A tryptophan near the end of a β-strand is the most distinctive residue of this site, which also takes in a neighbouring helix. The target is a bacterial AsnC/Lrp ligand-binding domain protein, and the binder is a 94-residue minibinder. Every structure and binding effect here is a computed estimate, and nothing has been measured.

Target sequence: MAVTAWVLVQTEIGHARAVADAIAAADYDRVRVLCADTVTGPHDIIARFEGDDLDAISSAVENVVSNVGGVQNTVTCLSMWVG

Starting binder: DDDEDEDEEEIEIRVPVESDPNESGKAIIRRALRIMLDTLASFIDRSPDSPRNRKARRMLERAYRIYERNPDDLNEIYEWIKRVLREIRRELFS

The predicted pose of the binder on its target:
């Protein structure tokens, strides 16, 4: 089962590029980083993850929230599908 | 033509959940799943009574029980949410 999540990140002023690079470069167990782009708007970064399951996604989200310096706030958008 | 054209497409629910630095990843995802459960409950409550509606309600009740008893079992809750969605979709098409 593949799960997609979007993580919108607000960073400390001047840290957006460094935070985006750190998100893209980190090693996530059973998760791929599809993108980690700096953007304009109320958040500084949009990151997209694809993971094997919700345990994998939750670990990746926690890594961004807890282990990436310069992160102030996040919004996680969980995408669920039924075929 | 077939019974249905492209209207059996996948259903996608997107739930934004704001987090803070002290919240675990599982807690964030758990909150998203709870919002999905509550959304489905509201939809079923507004739907006409039918055998499919009653079946969907029973499945949803099971998902709520797993959520309350085994809140870290995120994948199991998700699988039951998908089953409820499939049942509701069939009701919409019948």
């Amino acid at each position: 089962m593949a799960v997609t999540a979007w993580v919108l990140v607000q960073t400390e002023i001047g840290h957006a590029r460094a935070v985006a690079d750190a998100i893209a470069a980190a090693d996530y167990d059973r998760v791929r980083v599809l993108c980690a782009d700096t953007v304009t708007g109320p958040h500084d970064i949009i990151a997209r993850f694809e993971g094997d399951d919700l345990d994998a996604i939750s670990s990746a989200v926690e890594n961004v929230v807890s282990n990436v310096g310069g992160v102030q706030n996040t919004v996680t958008c969980l995408s669920m599908w039924v075929g | 033509d077939d019974d249905e054209d492209e209207d059996e497409e996948e259903i996608e629910i997107r739930v934004p959940v704001e987090s803070d630095p002290n919240e675990s990843g599982k807690a964030i995802i758990r909150r998203a799943l709870r919002i999905m459960l509550d959304t489905l409950a509201s939809f079923i409550d507004r739907s006409p009574d039918s055998p499919r509606n009653r079946k969907a309600r029973r499945m949803l009740e099971r998902a709520y029980r797993i959520y309350e008893r085994n809140p870290d079992d995120l994948n199991e809750i998700y699988e039951w949410i998908k089953r409820v969605l499939r049942e509701i979709r069939r009701e919409l098409f019948s």

Each mutant is compared with the parent, the best design so far. Residues belong to the binder unless marked as the target's.

## Mutant 1

Is Leu33Tyr + Asn75Val predicted to weaken or strengthen association? It should weaken it greatly, and no reliable pose emerges. In the parent, helical Leu33 rests against target Leu54, while Asn75, in the third helix, hydrogen-bonds to target Asp55 and the Leu54 backbone. Valine cannot make those side-chain bonds and tyrosine may crowd the patch, but their effects cannot be separated.

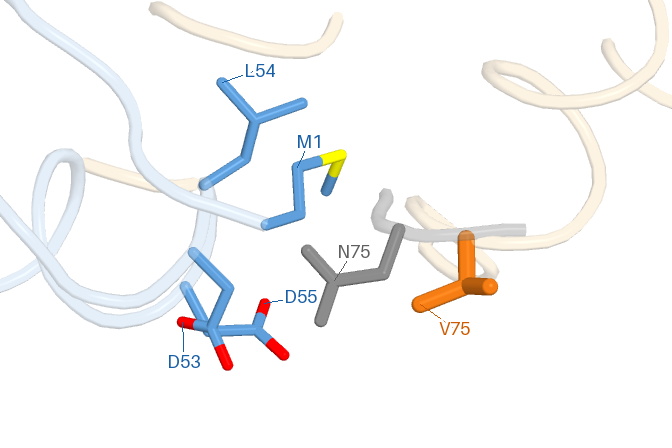
Asn75Val near target Asp53, Leu54 and Asp55, with the old side chain gray, the new one orange and target residues blue. Dashes in these pictures mark polar contacts in a single prediction; only those that persist from model to model count as bonds in the text.

## Mutant 2

Should Val17Leu be prioritized? No, predicted binding falls sharply. Val17, in the binder's strand, pairs backbone to backbone with target Thr76. Leucine only grazes the target, and the pairing of Ile13 and Val15 with target Met80 and Leu78 also disappears. Valine's compact, strand-favoring shape probably helps align the sheet.

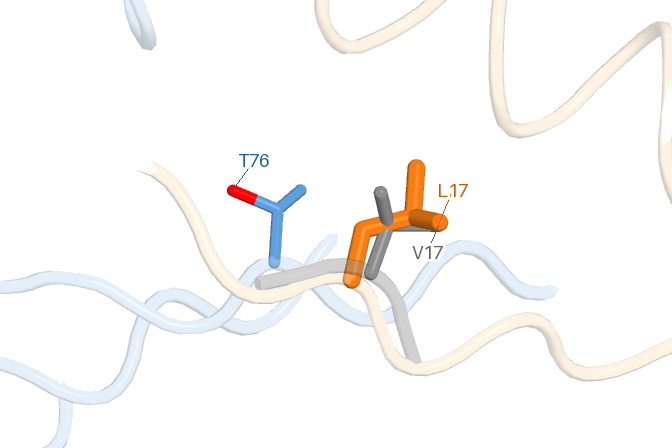
Val17Leu beside target Thr76.

## Mutant 3

Is Gly25Arg worth pursuing? No, it is expected to bind far worse, and the model cannot place it confidently. Gly25, in the first helix, hydrogen-bonds through its backbone to target Glu62. Arginine could complement that acid, but such a close approach probably leaves no room for it.

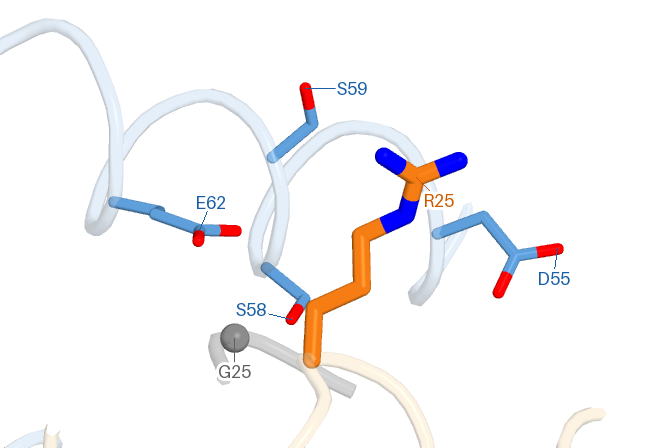
Gly25Arg near target Ser58 and Glu62.

## Mutant 4

What is the expected effect of Arg14Val? It should enhance binding. Arginine at this strand position only brushes target Leu78 and Ser79, whereas valine packs against target Cys77. A short, branched hydrophobic group plausibly suits both the strand and this surface. Arg14Val is carried forward.

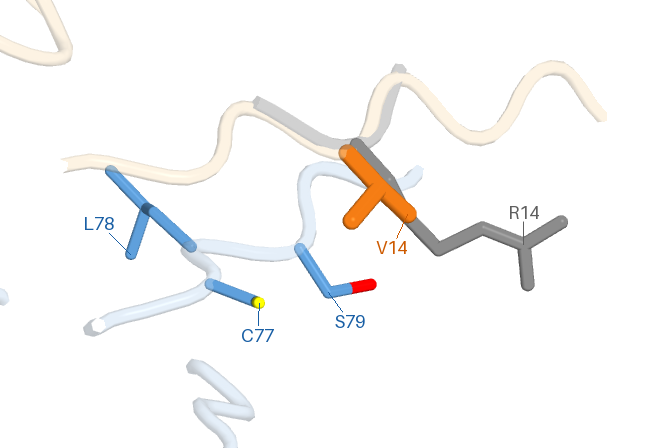
Arg14Val beside target Cys77, Leu78 and Ser79.

## Mutant 5

Does predicted binding rise after Gly25Tyr? No, it falls steeply. Tyrosine reaches target Ser58, Val61, Glu62 and Val65 and hydrogen-bonds to target Thr74. However, the backbone bond to target Glu62 is gone, and Ile29 leaves target Ser58. Despite its new contacts, the ring may wedge the helices apart.

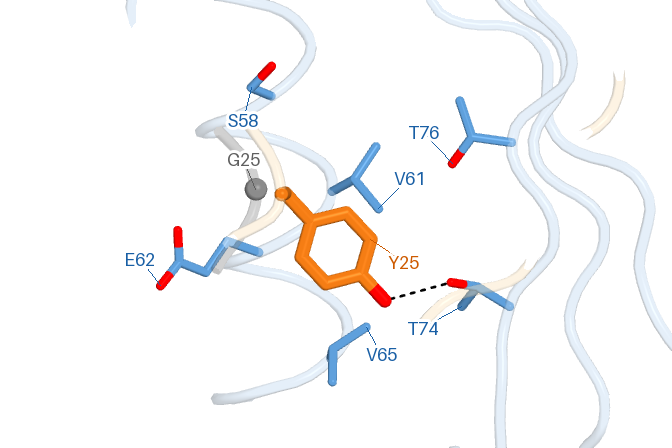
Gly25Tyr among target Ser58, Val61, Glu62, Val65 and Thr74.

## Mutant 6

Is Glu10Ser + Ile13Leu predicted to be better, worse or tied? Better. Like glutamate, Ser10 lies against target Trp81 from the loop before the strand, but its small hydroxyl side chain adds a hydrogen bond. Leu13 keeps the backbone pairing with target Met80. The new bond may help, though neither substitution is tested alone. Both join the parent.

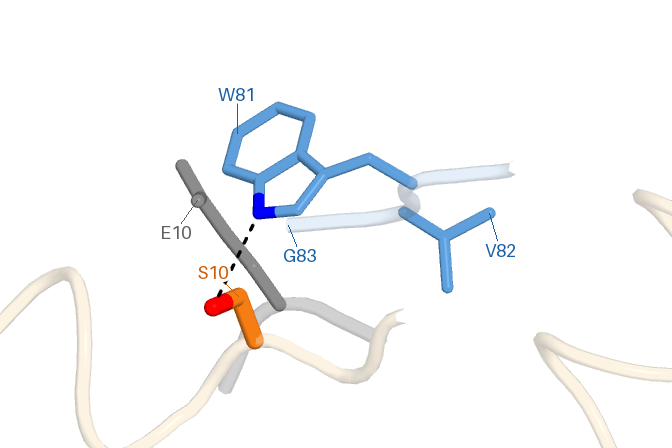
Glu10Ser beside target Trp81.

## Mutant 7

Should Ile11Met + Met36Phe weaken or strengthen association? Neither, by prediction. Met11 preserves the strand's backbone bond to target Val82. In the first helix, Phe36 covers target Leu78 and Met80 as methionine does, so this greasy patch seems to accept either. The parent stays.

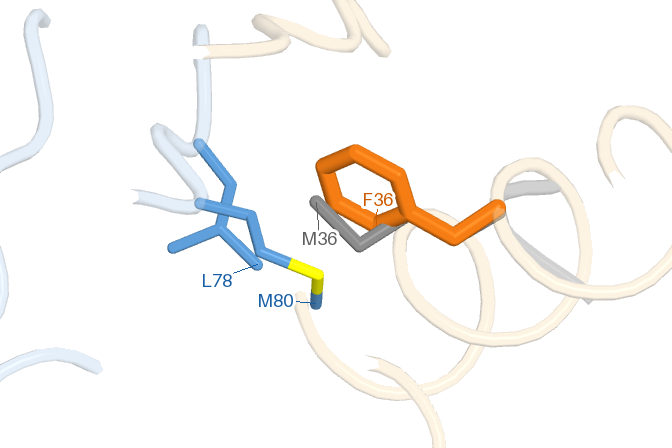
Met36Phe against target Leu78 and Met80.

## Mutant 8

Does Val14Leu + Val17Ile deserve priority? No, computed binding drops a long way. Leu14 keeps its contact with target Ser79 and reaches target Trp6. Ile17 retains the backbone bond to target Thr76, but both it and Ile28 stop packing there. Extra bulk may disturb the fit, though either substitution could be responsible.

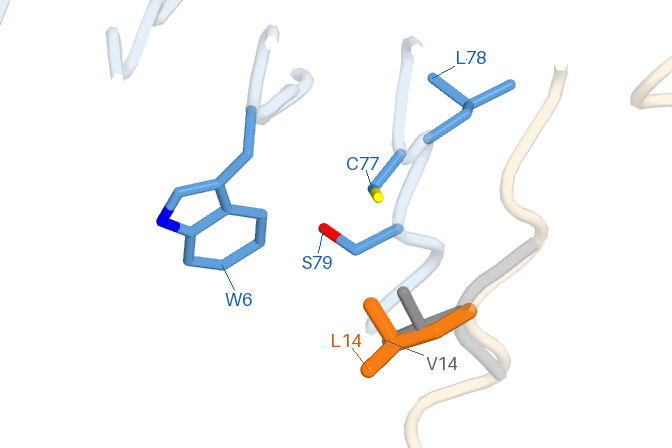
Val14Leu near target Trp6, Cys77 and Ser79.

## Mutant 9

Is Ser10Ala + Asn75Tyr worth pursuing? No, it is modelled to bind worse. Alanine still touches target Trp81 but lacks the hydrogen-bonding hydroxyl. Tyr75 forfeits asparagine's bonds to target Leu54 and Asp55, and Ile29 and Leu33 also lose target Leu54. The ring seems a poor replacement for a compact amide, although both changes remove polar contacts.

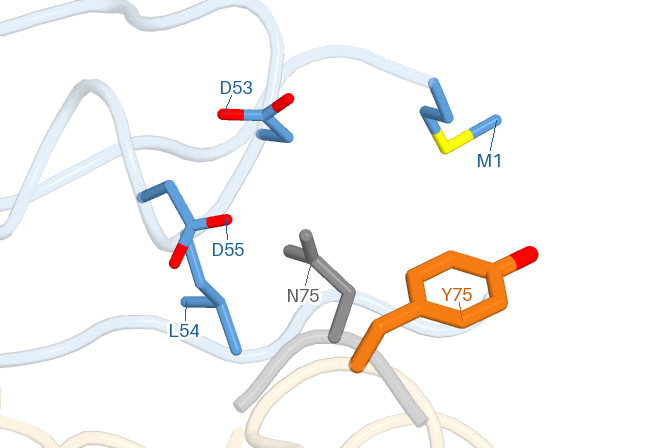
Asn75Tyr near target Asp53, Leu54 and Asp55.

## Mutant 10

What effect is expected from Gly25Val + Asn75Glu? Binding should diminish greatly, and no dependable pose is found. Valine adds bulk where glycine approaches target Glu62. Glutamate puts a negative charge where asparagine sits between target Asp53 and Asp55. Crowding, repulsion or both could explain the loss.

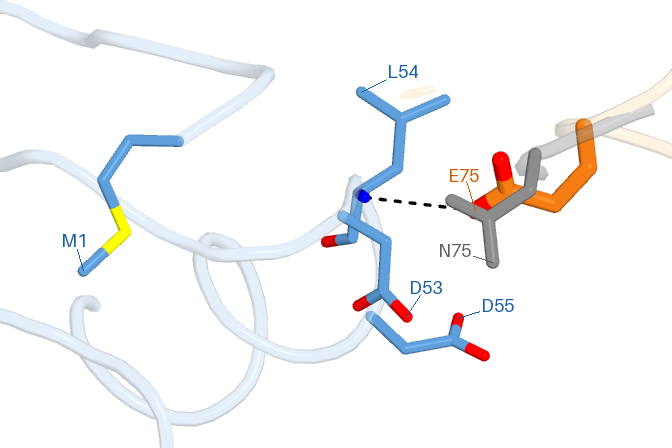
Asn75Glu near target Asp53 and Asp55.

## Mutant 11

Does modelled binding rise after Val17Tyr + Glu18Ser? No, it falls heavily. Tyr17 loses valine's pairing and packing with target Thr76, while position 18 only skims the target either way. Farther along, Ile11 loses its backbone bond to target Val82. The large ring probably displaces the strand, though its effect is not isolated.

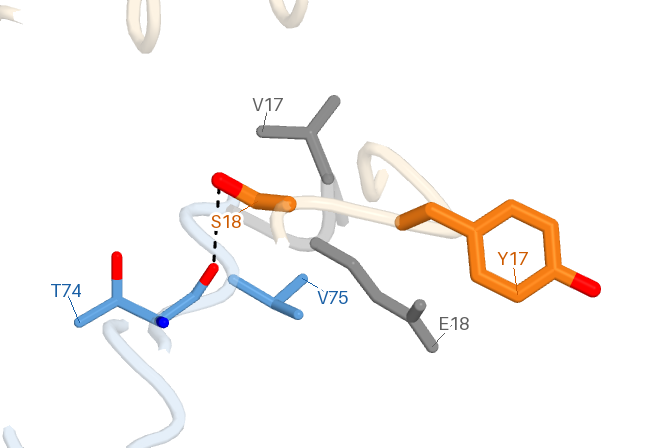
Val17Tyr + Glu18Ser near target Thr74 and Val75, with the old binder laid onto the new pose.

## Mutant 12

Is the prediction for Asp20Ile + Met36Phe better, worse or a tie? Better. Loop residue Asp20 hardly reaches target Val65, and isoleucine makes no lasting contact. Phe36 keeps methionine's partners, target Leu78 and Met80. Elsewhere, Val14 gains target Trp6 and Cys77, and Ser19 adds a bond to the target Thr74 backbone. The substituted residues' own contacts do not explain the gain, and Met36Phe has already tied alongside Ile11Met. Both substitutions are carried forward.

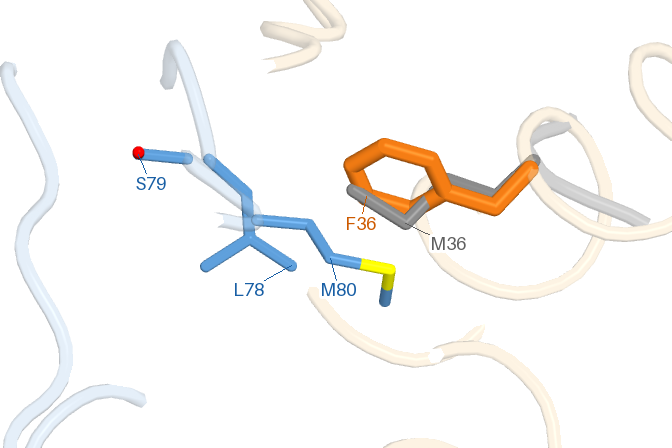
Met36Phe beside target Leu78, Ser79 and Met80.

## Mutant 13

Is Ser19Gly expected to weaken or strengthen association? Neither. Just past the strand, glycine gives up serine's packing and side-chain hydrogen bonds with target Thr74 but keeps the backbone pairing. That pairing appears to be enough, and the parent is unchanged.

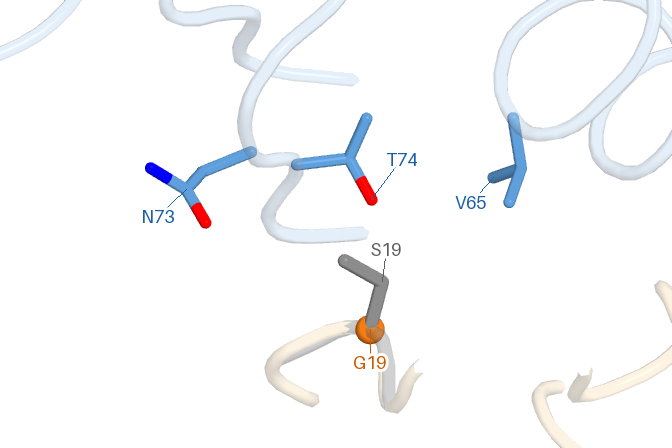
Ser19Gly beside target Asn73 and Thr74.

## Mutant 14

Should Pro16Glu + Val17Leu be prioritized? No, predicted binding falls. Glu16 packs against target Cys77, which proline only brushes, and Leu17 both pairs and packs with target Thr76. Yet Val14 loses target Trp6 and Cys77, and Glu12 loses its bond to target Ser79. As in mutant 2, leucine may unsettle the strand, though Glu16 could contribute.

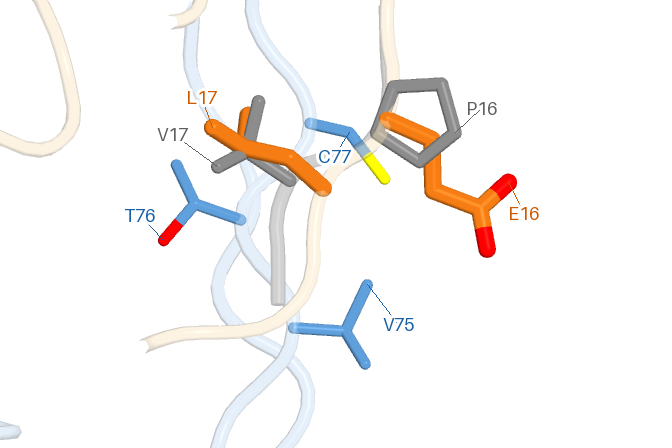
Pro16Glu + Val17Leu along target Val75, Thr76 and Cys77.

## Mutant 15

Is Ser19Gly + Ile29Val worth pursuing? Not for binding, which is predicted to stay about the same. Gly19 again keeps only its backbone pairing with target Thr74. In the first helix, the smaller Val29 still meets target Leu54 and Ser58, so isoleucine's extra carbon seems dispensable.

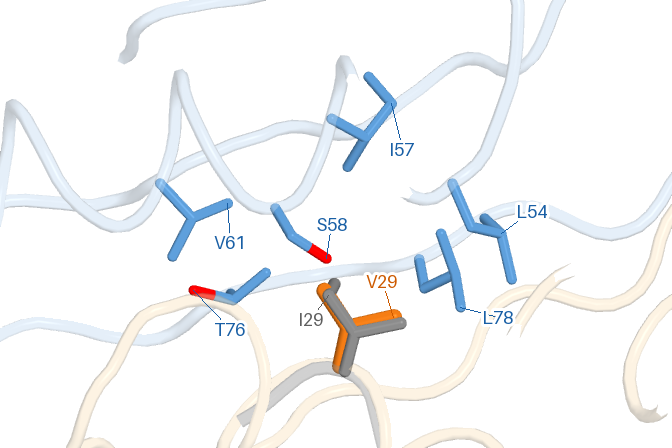
Ile29Val near target Leu54, Ser58 and Leu78.

## Mutant 16

What is expected from Gly25Arg in the current parent? Greatly diminished binding, again without a trustworthy pose. The substitutions adopted since mutant 3 apparently make no room for arginine where the glycine backbone meets target Glu62.

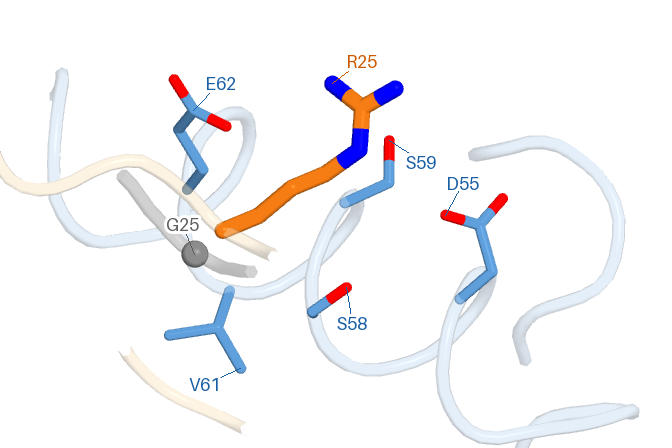
Gly25Arg near target Ser58, Val61 and Glu62.

## Mutant 17

Does computed binding rise after Ile66Phe + Leu85Phe? No, it falls. Position 66, in the second helix, has no stable target contact with either residue. In the third helix, Phe85 keeps target Val82 but trades target Met80 for Gly83, and Lys82 also loses target Met80. Looser packing around that methionine may be the cost, though Phe66 could disturb the binder's own fold.

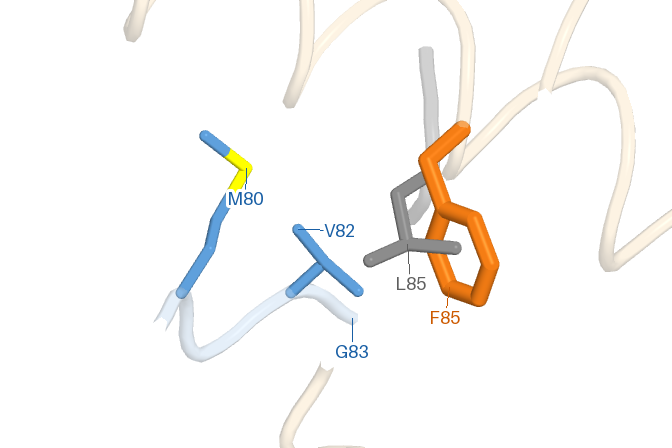
Leu85Phe near target Met80, Val82 and Gly83.

## What the target favors

The best design is mutant 12, which carries Glu10Ser + Ile13Leu + Arg14Val + Asp20Ile + Met36Phe. It is predicted to bind far better than the starting binder, with a confidently modelled interface.

Final binder: DDDEDEDEESIELVVPVESIPNESGKAIIRRALRIFLDTLASFIDRSPDSPRNRKARRMLERAYRIYERNPDDLNEIYEWIKRVLREIRRELFS

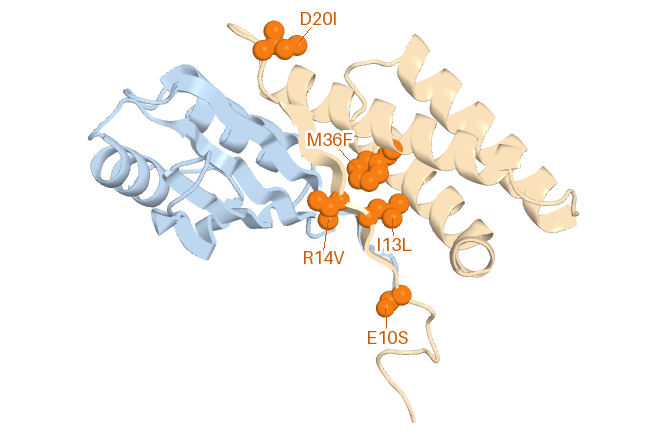
The final complex, with the target pale blue, the binder pale orange and side chains that differ from the start as orange spheres.

The predictions favor a binder that extends the target's sheet, with positions 11, 13, 15, 17 and 19 pairing along target Val82 to Thr74. Valine suits position 14, facing target Trp6, Cys77 and Ser79. It also suits position 17, where every mutant with a larger residue fares worse. Serine at 10 is favored together with leucine at 13, although its hydrogen bond to target Trp81 is absent from the final model. The side chain at 19 appears optional.

In the helices, the predictions favor glycine at 25, close to target Glu62, and asparagine at 75, bonded to target Leu54 and Asp55, though Asn75 is never changed alone. Hydrophobic residues at 29, 33, 36 and 85 cover target Leu54, Leu78, Met80 and Val82, with some latitude at 29 and 36. Lys26, which forms a salt bridge to target Asp55, and Tyr78, which packs against target Leu54 and Met80, go untested.

The changes to avoid are added bulk at 17 or 25, loss of the amide at 75, and probably a ring at 85. New contacts do not appear to compensate for disturbing the strand pairing or the close fit of the helices.